# Side-chain replacements in a nanobody against TerB

The nanobody covered a mostly helical surface of the tellurite resistance protein TerB from Sphingobacteriaceae. This surface combined small nonpolar side chains, amides and glutamates with a loop bearing an arginine and a phenylalanine.

Target sequence: MIRKDFIEAEIQKLAQVLAKILGLKNDGNVDEGIDTAFEALSESFGLSREDLEQTSVEDFQSHLASKAYSPEKLNLMAQLMFETVYPFQEVAETFLILHKTAAVINLLETEHRQQSFENLARQEQINSFLNNRQYE

Starting nanobody, 119 residues: QVQLVESGGGLVQAGGSLRLSCAASGSISSVNYTGWYRQAPGKQRELVATIFKNGNTLYADSVKGRFTISRDNAKNTVYLQMNSLKPEDTAVYYCRHTYFERYVFISYWGQGTQVTVSS

Numbering ran sequentially along each chain and followed no antibody scheme. All structures were computed, as was every judgment of whether a change strengthened, weakened or preserved binding. Each mutant was made from the working design, the best one so far, and compared with it.

At the start, the binder's CDR3 loop lay against target helices around H99, N106 and N127, with CDR1 beside N106 and Q123. CDR2 covered target E109 and the loop from R113 to F117, whose phenylalanine also met binder framework residue L47.

## Y103R

Y103R was predicted to be a large loss for binding. The CDR3 tyrosine had rested against target V57, Q61 and H99, with a backbone hydrogen bond to H99. The mutant could not be placed reliably, which suggested that a flexible, charged arginine was a poor substitute for the flat ring.

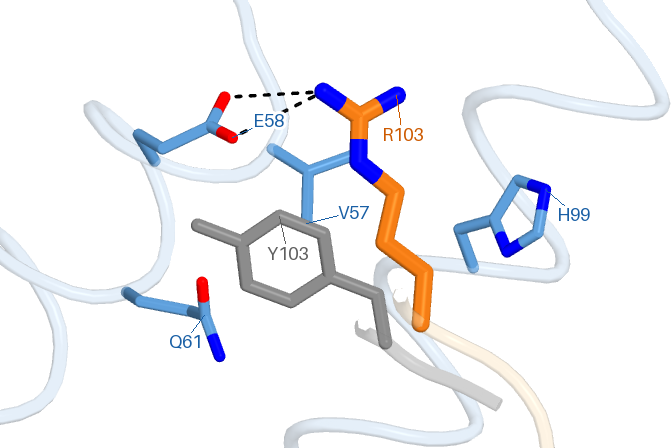
Binder Y103R is shown with target V57, E58, Q61 and H99, with the old side chain gray, the new one orange and target residues blue. The close-ups each come from a single predicted structure, whose polar contacts are dashed; the text follows the consensus of the predictions, so the two can differ.

## L58I

With L58I, the binder appeared in the calculations to bind less tightly. This CDR2 leucine had nestled against target Q115, S116 and F117, whereas the mutant's position was uncertain. Isoleucine is equally hydrophobic but branches closer to the backbone, so the loop probably required a particular shape.

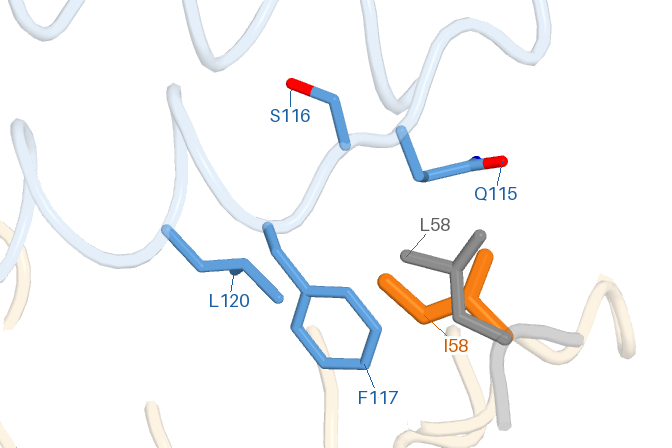
Binder L58I is shown with target Q115, S116, F117 and L120.

## R102K

The R102K mutant was expected to bind about as avidly as the working design. The CDR3 arginine had only grazed target H99, and lysine made no lasting contact, although binder T50 now met target L120. Exchanging positive side chains at the interface's edge seemed to matter little, and arginine stayed.

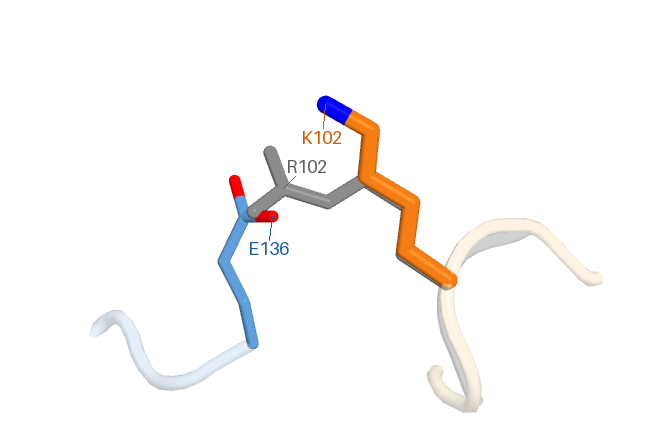
Binder R102K is shown with target E136.

## F100M

The F100M variant was predicted to lose much of its affinity. The CDR3 phenylalanine had covered target A102, A103 and N106, and with methionine no dependable arrangement emerged. Alanines leave a shallow patch on a helix, which a broad ring may have covered better than a slender chain.

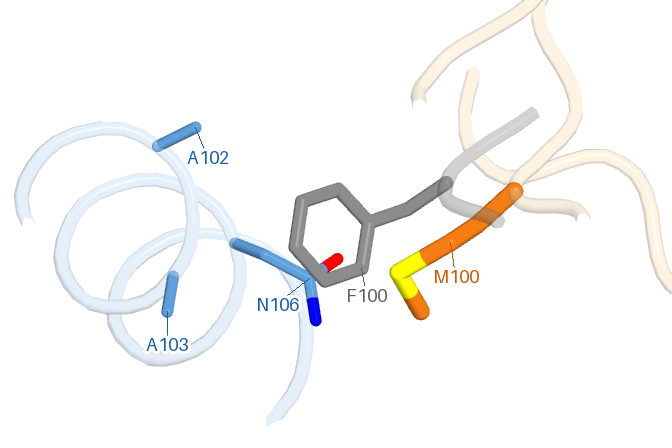
Binder F100M, laid onto the earlier design's pose, is shown with target A102, A103 and N106.

## N32L

The N32L variant's modelled grip was far looser than before. The CDR1 asparagine had formed a hydrogen bond with target N106, and the mutant had no well-defined placement. Leucine is similar in size but lacks the amide, so it may have left that polar target residue without a partner.

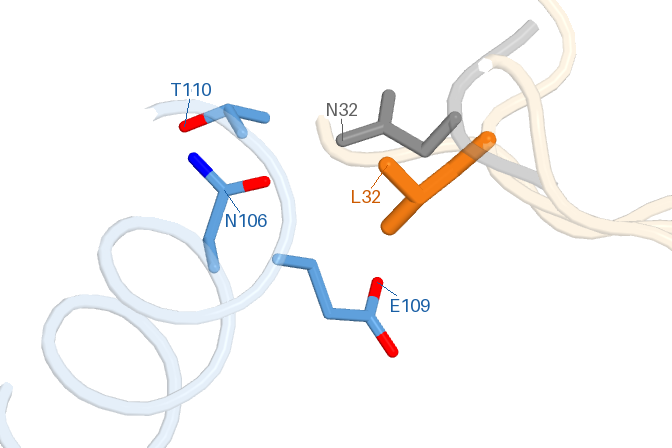
Binder N32L is shown with target N106, E109 and T110.

## F52W

F52W was a predicted gain for binding and entered the working design. In CDR2, tryptophan kept phenylalanine's contacts with target E109, Q115 and L120 and added a hydrogen bond to E109, which its ring NH makes possible. Binder N54 also gained a hydrogen bond to the backbone of target E109, and binder N56 settled against target Q115. The benefit may therefore have been spread across the loop.

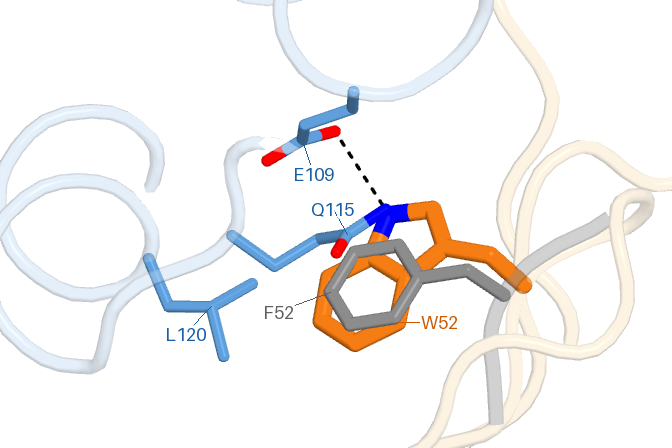
Binder F52W is shown with target E109, Q115 and L120.

## Y103G

With Y103G, the modelled binder appeared to bind far less tightly. In the working design, this CDR3 tyrosine lay against target V57, E58, Q61 and H99, with hydrogen bonds to E58 and Q61 and a backbone bond to H99. The glycine mutant could not be positioned with confidence. Together with the arginine result, this pointed to a need for the tyrosine side chain itself.

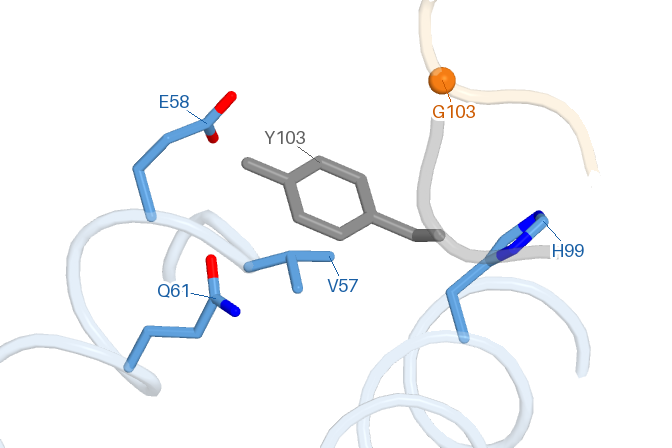
Binder Y103G, laid onto the earlier design's pose, is shown with target V57, E58, Q61 and H99.

## L58R

The L58R mutant was expected to bind far less avidly than the working design. The CDR2 leucine had touched target S116 and F117, and arginine yielded no trustworthy model of the complex. A long, charged side chain was presumably ill suited to the spot that a compact hydrocarbon had filled.

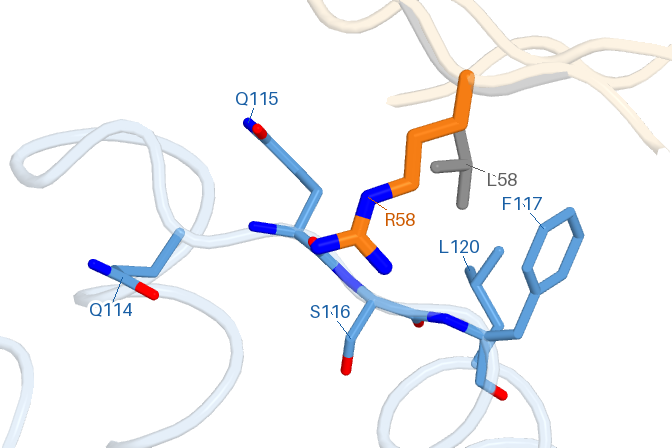
Binder L58R, laid onto the earlier design's pose, is shown with target Q114, Q115, S116, F117 and L120.

## L58Y

The L58Y variant was predicted to lose affinity sharply. Tyrosine replaced the same leucine beside target S116 and F117, and the binder's placement again became uncertain. Although aromatic rings can stack, all the replacements here suggested a space that fitted leucine's size and branching closely.

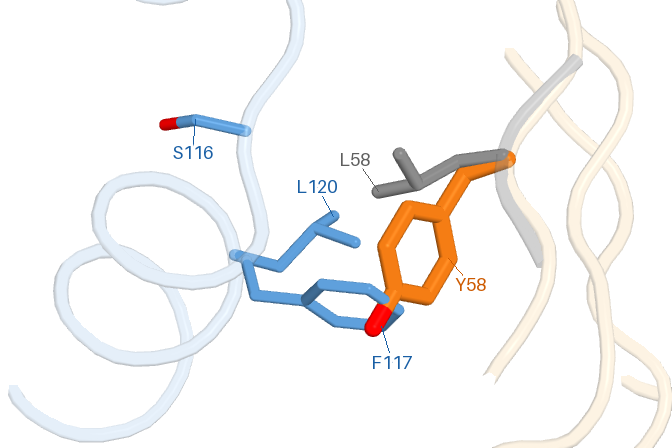
Binder L58Y, laid onto the earlier design's pose, is shown with target S116, F117 and L120.

## Y33R

The Y33R variant's computed grip was tighter than before, and it became the working design. The CDR1 tyrosine had contacted target L120 and Q123 and hydrogen-bonded to the latter. Arginine preserved the L120 contact and the Q123 bond while adding a salt bridge to target E109. Its long stem and charged tip probably suited a site with neighboring nonpolar and acidic groups.

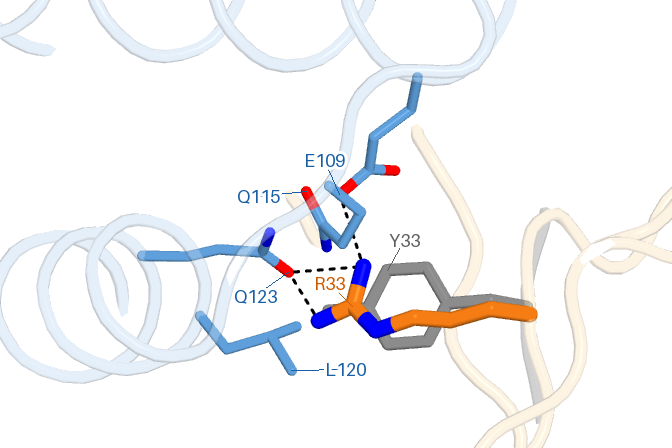
Binder Y33R is shown with target E109, Q115, L120 and Q123.

## W52L

W52L was predicted to be a large gain for binding and was carried forward with R33. By this stage, the CDR2 tryptophan touched target E109 and Q115 but no longer made its hydrogen bond. Leucine kept these contacts and also reached target R113. Binder T50 gained a hydrogen bond to target Q115, binder N54 gained a backbone hydrogen bond to target R113, and binder N56 came to rest against that arginine. With binder R33 now pairing with target E109, the smaller side chain may have let CDR2 sit closer to the target loop.

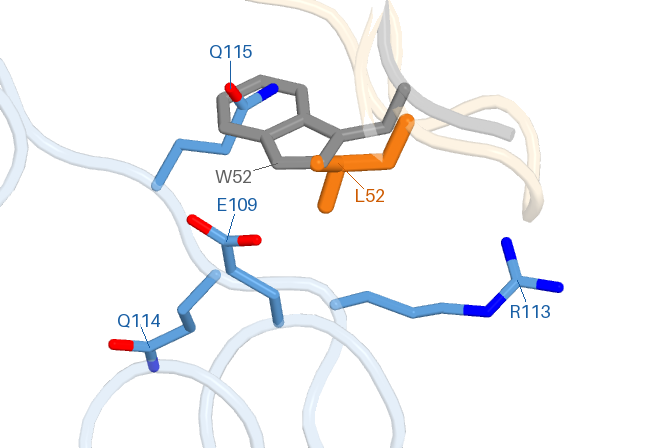
Binder W52L is shown with target E109, R113, Q114 and Q115.

## R33I

With R33I, the binder appeared less tightly bound in the prediction. Isoleucine merely touched target E109, giving up the arginine's salt bridge there, its contact with target L120 and its hydrogen bond to target Q123. A new contact between binder V104 and target L130 evidently did not compensate. This CDR1 position seemed to need both reach and a polar tip.

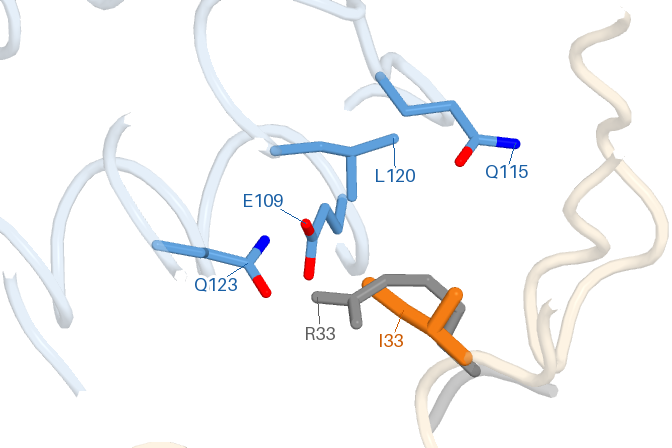
Binder R33I is shown with target E109, Q115, L120 and Q123.

## T34S

The T34S mutant was expected to bind much as the working design did. Neither side chain at this CDR1 position made a persistent contact with the target, so removing a methyl group probably left the interface undisturbed. Threonine was retained.

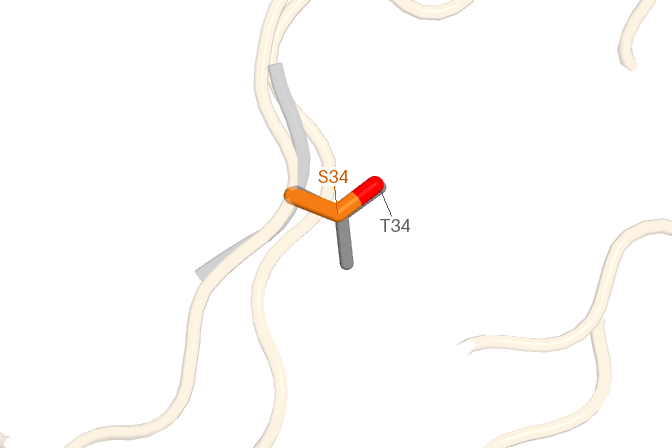
Binder T34S is shown with no target residue close enough to be drawn.

## N56F

The N56F variant was predicted to lose affinity. The CDR2 asparagine had lain against target R113, hydrogen-bonded to its backbone, and bonded to target Q115 through both backbone and side chain. Phenylalanine touched both residues but made none of those bonds. A bulky nonpolar ring may have been awkward against this polar loop.

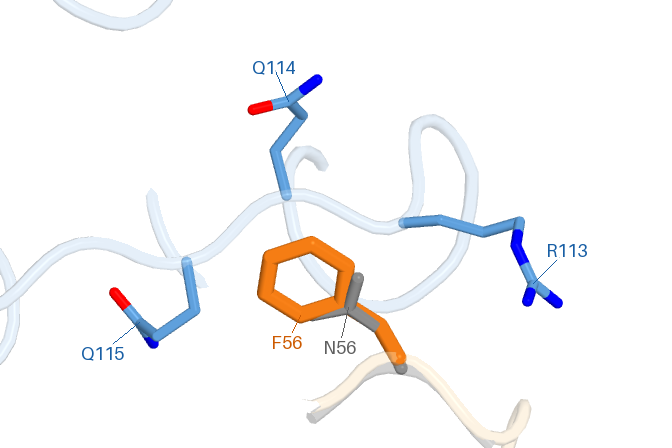
Binder N56F is shown with target R113, Q114 and Q115.

## R96Y

The R96Y variant's predicted grip was much looser than before. The CDR3 arginine had formed a salt bridge with target E124, whereas tyrosine found no stable contact. Losing that charge pair was the likeliest cause.

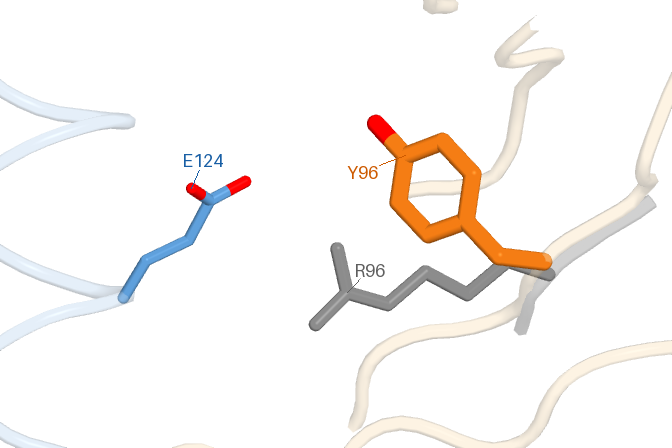
Binder R96Y is shown with target E124.

## F100L

F100L was a large computed loss for binding. Leucine still touched target N106 but lost the ring's contacts with target A102 and A103. Elsewhere in CDR3, Y103 lost its contact with target Q61, and F105 lost its contact with target I105. As methionine had also fared poorly, hydrophobicity alone seemed insufficient, and the ring may have helped seat its neighbors.

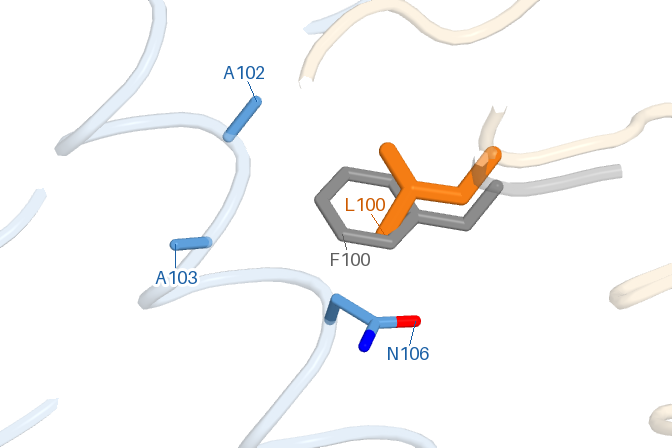
Binder F100L is shown with target A102, A103 and N106.

## N56G

With N56G, the modelled binder appeared to bind about as tightly as before. Glycine only brushed target R113 and Q115, losing the asparagine's hydrogen bonds, while binder N54 gained one to the backbone of target T110. The lost bonds thus seemed dispensable or replaceable, making bulk the likelier problem with phenylalanine at this CDR2 position. Asparagine stayed in the working design.

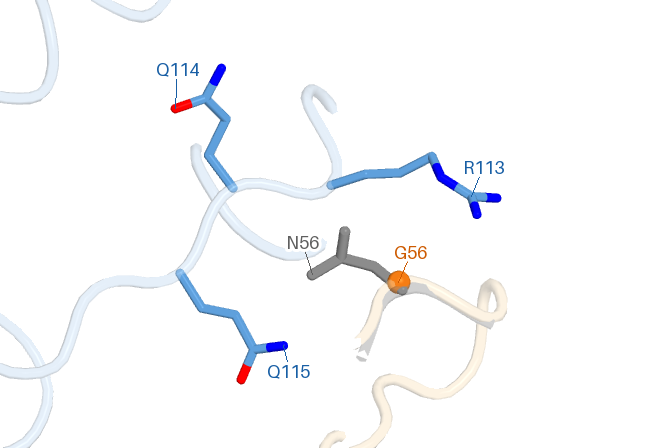
Binder N56G is shown with target R113, Q114 and Q115.

## The final design

The best design carried Y33R and F52L, the latter reached by way of tryptophan. It was predicted to bind far better than the starting nanobody, with a confidently modelled interface.

Final sequence: QVQLVESGGGLVQAGGSLRLSCAASGSISSVNRTGWYRQAPGKQRELVATILKNGNTLYADSVKGRFTISRDNAKNTVYLQMNSLKPEDTAVYYCRHTYFERYVFISYWGQGTQVTVSS

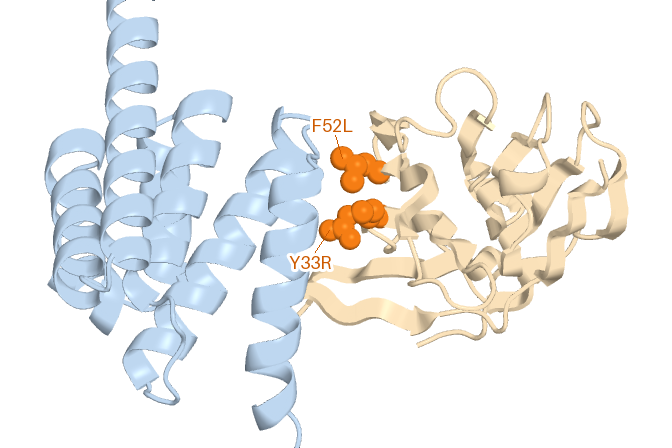
The whole final complex is shown with the target pale blue, the binder pale orange and the side chains that differ from the start as orange spheres.

## What the predictions favored against TerB

Along the target helices, the predictions favored aromatic side chains in CDR3: F100 over target A102, A103 and N106, and Y103 against target V57, Q61 and H99. Binder F105 also lay against target A102, I105, N106 and Q123, though it was never varied. The target's glutamates were best met by arginines, with binder R33 at E109 and binder R96 at E124. Target N106 appeared to need a hydrogen-bonding partner such as binder N32.

At the target loop, the predictions favored binder L58 beside target F117 and, with R33 present, binder L52 against target E109, R113 and Q115. Binder T50, N54 and N56 supplied hydrogen bonds around them, although position 56 also accepted glycine. Binder positions 34 and 102 tolerated conservative replacements.

The changes to avoid were removing the binder's rings at 100 or 103, giving up its arginines at 33 or 96, placing a nonpolar side chain at 32 or a bulky ring at 56, and altering the size or branching of its leucine at 58.